Fitting a minibinder to a DinB superfamily protein

The chemical problem at this site is to cover a mixed surface, where exposed aromatic and aliphatic side chains lie among amides, hydroxyls and positive charges. A binder has to shelter the greasy parts from water without leaving buried polar groups short of partners. The target is a DinB superfamily protein from Planctomycetota, possibly a single domain of it, and the binder has 83 residues. All structures here are computed, and every outcome comes from comparing predicted interfaces, with nothing measured.

Target sequence: MLSSAVAINQFQLAGFQKIAADVPDEVLYKPAAGHQHLPVWVMGHLALTGEMGQQALGGTVAHPDWMPLFAPGSSGEVSTDTGLTKQTMIDAVTGAYAQLQKMALEDATPERLAQPHGIGLFDGSPIQNVGDVITLLLTNHFGFHLAQLSSCRREAGFAPLF

Starting binder: MTEEEKERLLEGAAADQAEAYLELAEINGLDPNDPEDEAKIRELFLVQTDGPYAIVFVGDRPFVVPKERLERAFDEALERRRR

In the starting model, the binder's first helix lies across the target's helices, from Phe11 and Gly15 to Phe144 and Arg154. Its second helix reaches the target's Ile8, and its two strands cover target residues Phe122, Pro126, Leu136 and Asn140. Each step changes the binder, building on the best design so far.

The first step is Gln48Arg, in a binder loop where the glutamine rests against the target's Asn140 and hydrogen bonds to it. The variant scores below the starting design and is dropped. The model cannot place it with confidence, so there are no new contacts to read. Arginine is longer, charged and only a hydrogen bond donor, so it may be a poor substitute for an amide paired with another amide.

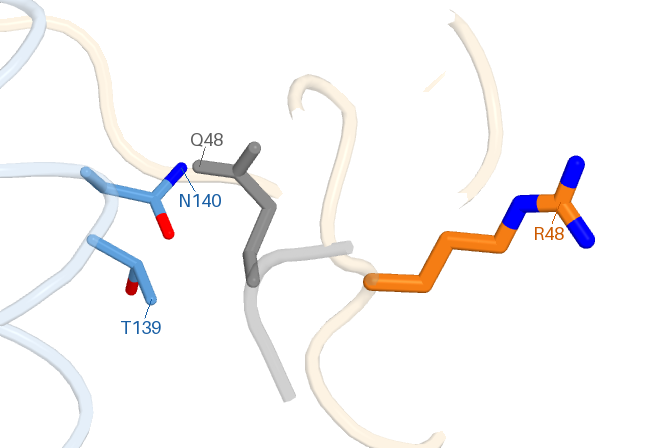
Gln48Arg near the target's Thr139 and Asn140, with the old side chain in gray, the new one in orange and target residues in blue. Throughout, dashed lines are the polar contacts of just the one model drawn; the text goes by what most predictions agree on, which may be fewer bonds.

Next come Gln17Leu and Thr49Leu together. Gln17, on the first helix, lies against the target's Phe144, while Thr49, in a loop, only grazes the target's Ile127. This pair scores far above the starting design, and both changes are carried forward. Leu17 covers the target's Gly143 and Ala147 as well as Phe144, and Leu49 settles against Ile127, although the binder's Tyr21 lets go of Gly143. Both changes bring hydrocarbon to a nonpolar patch, which probably explains the gain, but their shares cannot be separated.

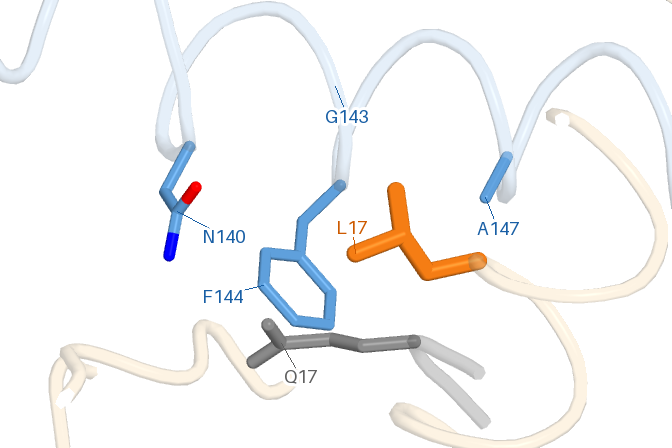
Gln17Leu with the target's Asn140, Gly143, Phe144 and Ala147.

Ile27Gln alters a first-helix residue that lies over the target's Gly15, Lys18 and Ile19. The result falls far below the best design so far. Its pose is too uncertain to interpret, but a glycine and the carbon chains of lysine and isoleucine make a largely nonpolar seat, which plausibly has little to offer an amide.

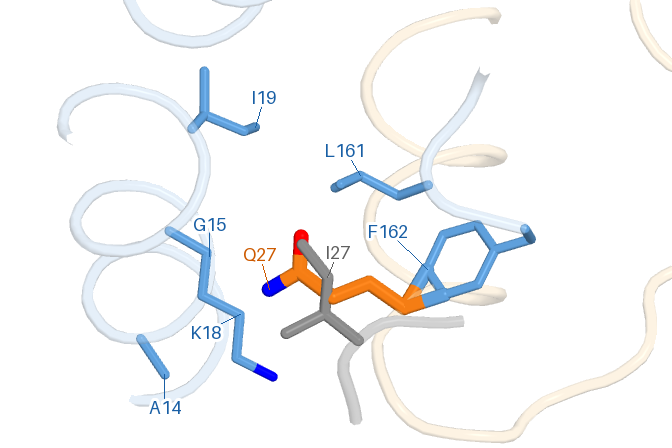
Ile27Gln with target residues including Gly15, Lys18 and Ile19.

The following step combines Val47Asp and Leu70Lys. The loop valine now sits against the target's Asn140, and the leucine, on the third helix, just brushes Asn140 and Phe144. Together they score far below the best design so far. Neither new residue holds a steady contact, and the binder's Leu44 and Asp60 lose the target's Ile8 and Trp41, respectively. Putting charges in place of hydrophobic residues may disturb the binder's own packing as well as the interface, though either change could be responsible.

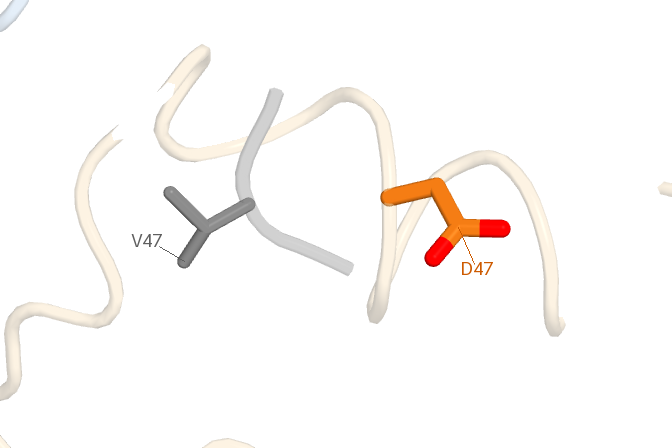
Val47Asp, with the old binder laid onto the new pose and no target residue close enough to draw.

Glu23, on the first helix, hydrogen bonds to the target's Ser150 and forms salt bridges with its Arg153 and Arg154. With Glu23Gln, the design lands far below the best design so far. The glutamine keeps the bond to Ser150 and touches the target's Ile19, but the salt bridges are gone. Since the two side chains are nearly the same shape, the negative charge is very likely what matters here.

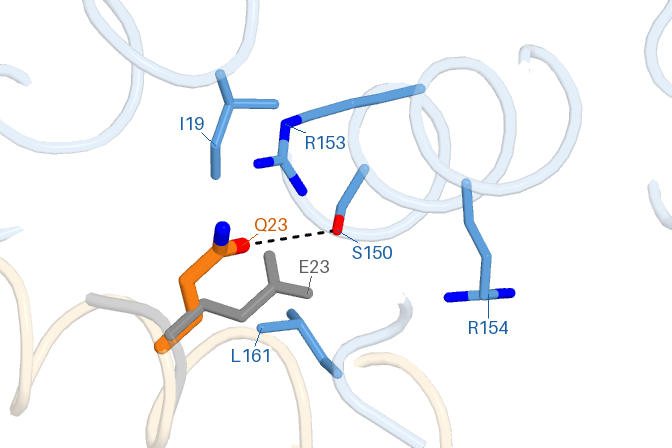
Glu23Gln with target residues including Ser150, Arg153 and Arg154.

Tyr53Ile replaces a first-strand residue that has no lasting contact with the target. It scores below the best design so far. The isoleucine actually gains a contact, with the target's Pro126, so the interface does not explain the loss. The tyrosine may have a role within the binder itself.

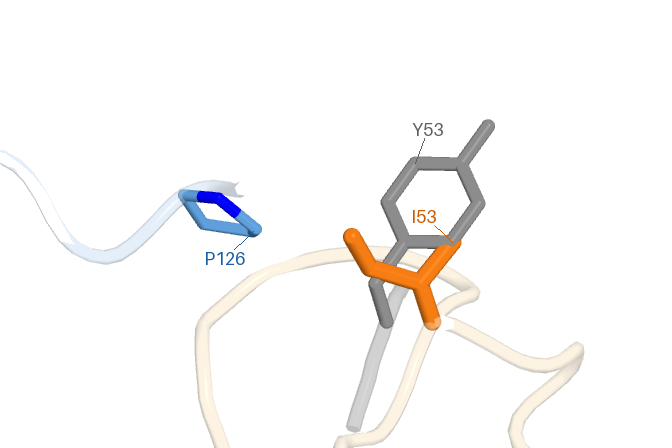
Tyr53Ile beside the target's Pro126.

Further along that strand, Ile55 nestles against the target's Ile127 and Leu136 and makes a backbone hydrogen bond to Asn140. Ile55Phe comes out far below the best design so far. The ring keeps those contacts and adds the target's Ser125 and Pro126, while a distant salt bridge between the binder's Asp16 and the target's Arg154 disappears. A bulkier side chain can touch more and fit less well, and this one may nudge the binder out of position.

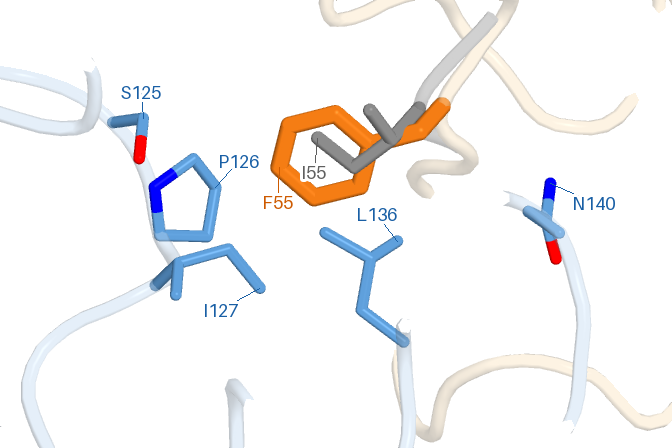
Ile55Phe with the target's Ser125, Pro126, Ile127, Leu136 and Asn140.

Leu44Ile and Pro62Gln are then tried as a pair. Leu44, on the second helix, meets the target's Ile8 and Phe11, and Pro62, on the second strand, meets its Leu121 and Phe122. This variant also scores far below the best design so far. Both new residues keep their partners, and Gln62 adds a hydrogen bond to the Leu121 backbone. The binder's Leu49 gains the target's Leu136, while its Asp60 loses a bond to the target's Gly73 backbone. These contacts hardly account for so large a drop. Losing proline's rigidity or putting a beta-branched residue in a helix could each contribute.

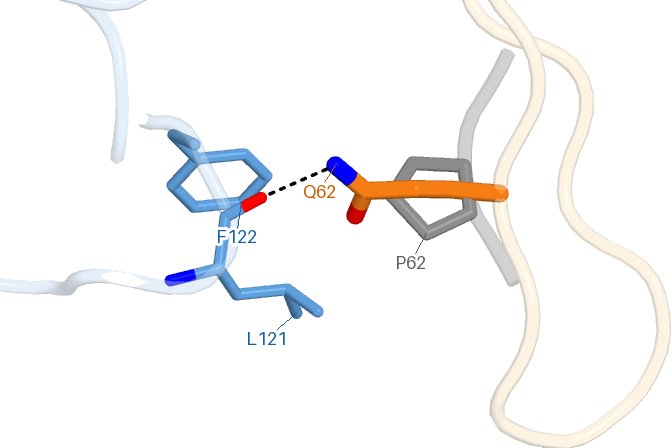
Pro62Gln with the target's Leu121 and Phe122.

Ile55Glu returns to the strand position that faces the target's Ile127 and Leu136. The score is far below that of the best design so far. Glutamate retains Ile127 and the backbone bond to Asn140 but loses Leu136. A carboxylate is probably costly to shield from water between aliphatic side chains, with no positive partner to compensate.

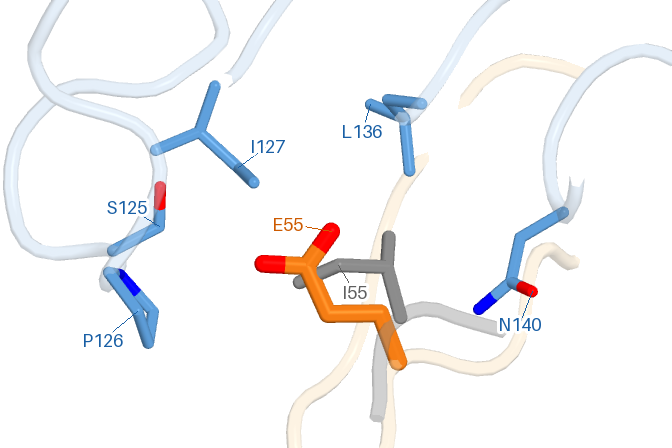
Ile55Glu with target residues including Ile127, Leu136 and Asn140.

Back on the first helix, Ala20Leu changes a residue that touches only the target's Ala147. This design scores above the best design so far and takes its place, so Leu20 joins Leu17 and Leu49. The leucine spans the target's Gly143, Leu146 and Ala147, while the binder's Leu24 gives up Leu146. Glycine and alanine leave a shallow hollow on the target helix, and leucine seems to fill space that a methyl group leaves empty.

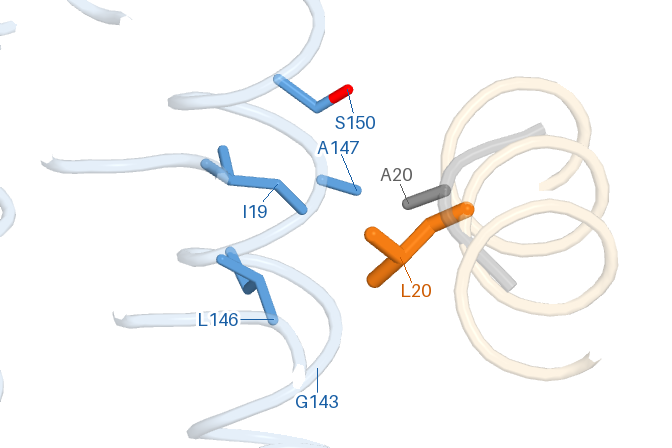
Ala20Leu with target residues including Gly143, Leu146 and Ala147.

The next step pairs Asp16Gln with Ile55Thr. Asp16, on the first helix, now only skims the target's His35, Ala147 and Arg154, and Ile55 still sits on Ile127 and Leu136. The pair scores below the best design so far. Gln16 makes glancing contact with the target's Ala147 and Ser151, and Thr55 keeps Leu136 and the backbone bond but loses Ile127. Threonine has isoleucine's branching with less hydrocarbon, so it may underfill the site, although removing the charge at 16 could also matter.

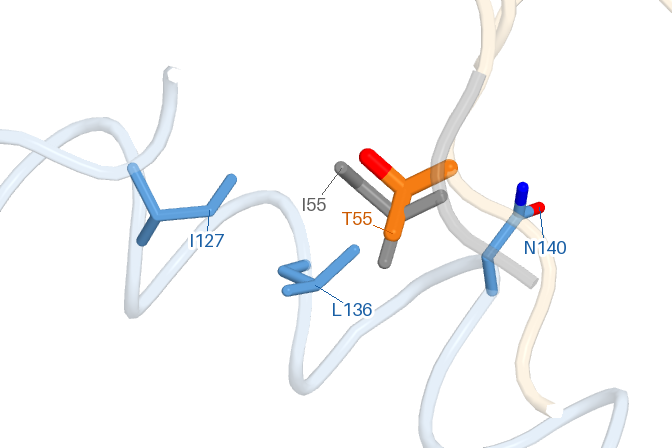
Ile55Thr with the target's Ile127, Leu136 and Asn140.

Ala13Lys lengthens a first-helix side chain that rests on the target's Phe144. It scores about level with the best design so far and is not kept. Lysine still touches Phe144, and the binder's Glu23 picks up the target's Ile19. Presumably the base of the side chain supplies the contact while the charged tip stays in water.

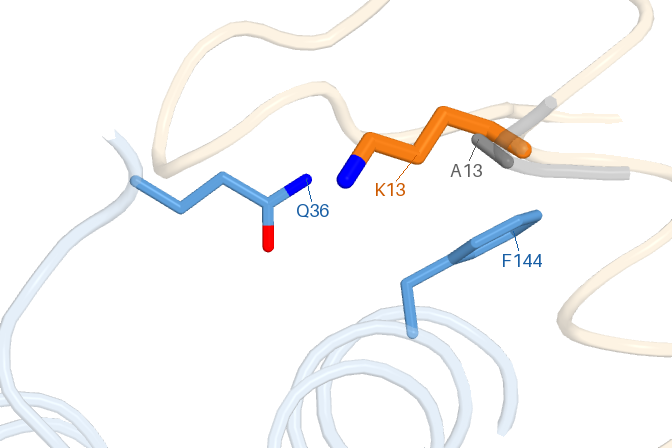
Ala13Lys with the target's Gln36 and Phe144.

Glu23Pro revisits the glutamate, which at this stage pairs with the target's Ser150 and Arg153. The outcome is below the best design so far. Proline loses both polar interactions and lies against the target's Leu161 and Phe162. The helix also rearranges its contacts: binder residues Leu24, Ala25 and Ile27 gain the target's Leu146, Phe11 and Ala14, respectively, while Leu20 loses Gly143. The missing charge is again a likely cause, and the new packing may be why proline, despite straining helices, costs less than glutamine did on the earlier design.

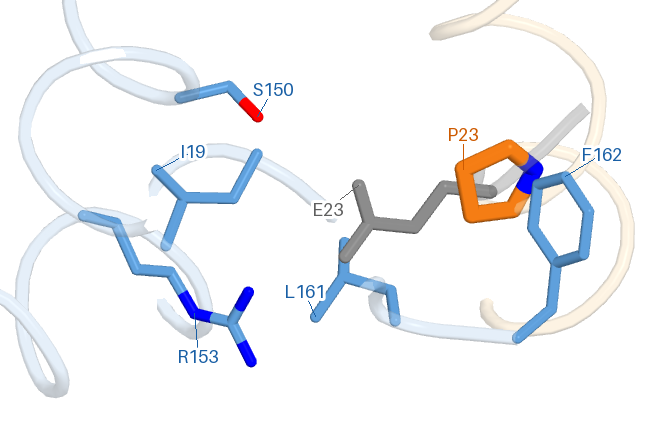
Glu23Pro with target residues including Ser150, Arg153, Leu161 and Phe162.

Asn28Gly and Phe57Asn follow together. Asn28, on the first helix, leans on the target's Phe11 and hydrogen bonds to its backbone, while Phe57, on the first strand, sits among the target's Leu136, Asn140, His141 and Phe144. The combination scores far below the best design so far. Gly28 has no stable contact and Asn57 keeps only Phe144. The binder's Ile27 and Leu44 also lose the target's Gly15 and Ile8, respectively. Two separate anchors appear to be weakened, so the loss cannot be assigned to either alone.

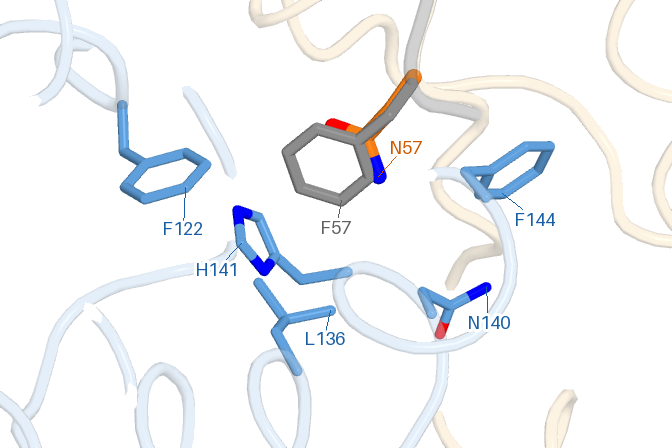
Phe57Asn with the target's Phe122, Leu136, Asn140, His141 and Phe144.

Another step joins Ala13Val to Phe57Gln, changing the alanine beside the target's Phe144 and the ring that reaches from Leu136 to Phe144. Far below the best design so far is where this pair scores. Val13 still touches Phe144 and Gln57 keeps all of the ring's partners, but the binder's Leu17 and Val56 lose Phe144 and its Asp60 loses Trp41. Binder residues Leu22, Leu24 and Glu26 gain the target's Phe162, Leu146 and Leu161, respectively, suggesting a shifted pose. An amide may reach the same neighbors without replacing a broad aromatic face, though valine, which is less at home in a helix, could share the blame.

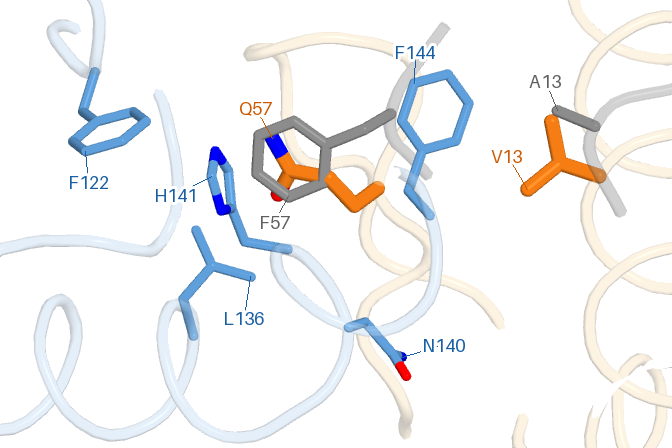
Phe57Gln and Ala13Val with the target's Phe122, Leu136, Asn140, His141 and Phe144.

Ala13His places a ring where the alanine meets the target's Phe144. The variant scores neither clearly above nor below the best design so far, and alanine stays. Histidine touches the same phenylalanine and nothing new, which, along with the lysine result, suggests a tolerant position at the rim of the interface.

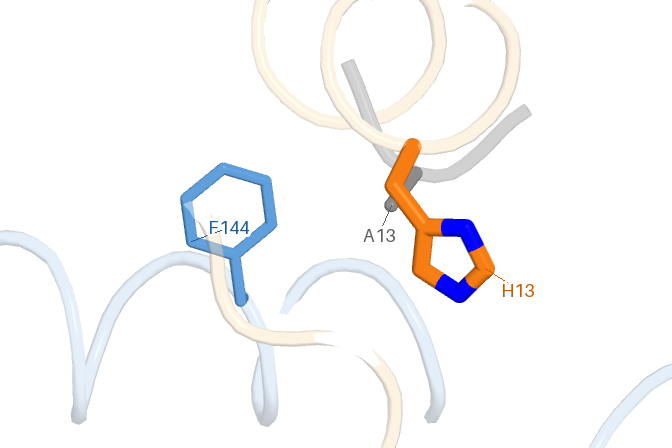
Ala13His beside the target's Phe144.

The best design overall carries Gln17Leu, Ala20Leu and Thr49Leu. It scores far above the starting design, and its interface is predicted with confidence.

Final binder: MTEEEKERLLEGAAADLAELYLELAEINGLDPNDPEDEAKIRELFLVQLDGPYAIVFVGDRPFVVPKERLERAFDEALERRRR

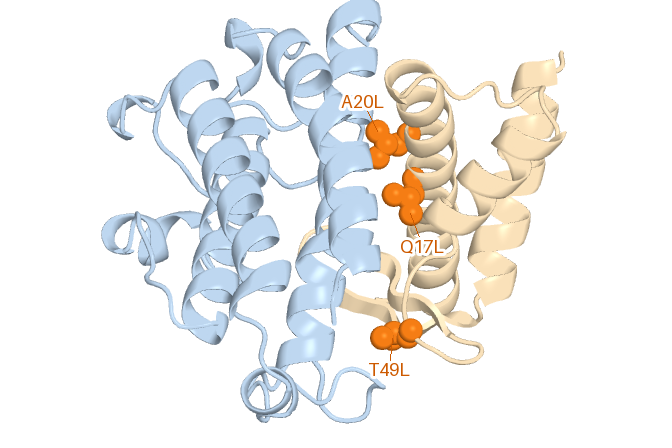
The whole final complex, with the target in pale blue, the binder in pale orange and the side chains that differ from the start as orange spheres.

For this target, the predictions favor a nonpolar helical face with a charged anchor at its edge. Leucine suits binder position 20, over the target's Gly143, Leu146 and Ala147, and leucines at 17 and 49 are favored as a pair, facing Phe144 and Ile127. Position 23 prefers a negative charge beside the target's Ser150 and Arg153, position 27 a hydrophobic side chain over Gly15, and position 48 glutamine over arginine at Asn140. The binder's Tyr21 and Leu24 cover the target's Phe11 and Gln12, but were never varied.

On the strands, the predictions favor isoleucine at 55 against the target's Ile127 and Leu136, and probably an aromatic ring at 57, although that was only changed alongside other positions. Tyr53 is worth keeping, and position 13 has latitude. The things to avoid are polar groups on the greasy patches, extra bulk or charge at 55, and loss of the charge at 23. An added contact is no guarantee of stronger predicted binding unless the side chain also suits the shape and chemistry around it.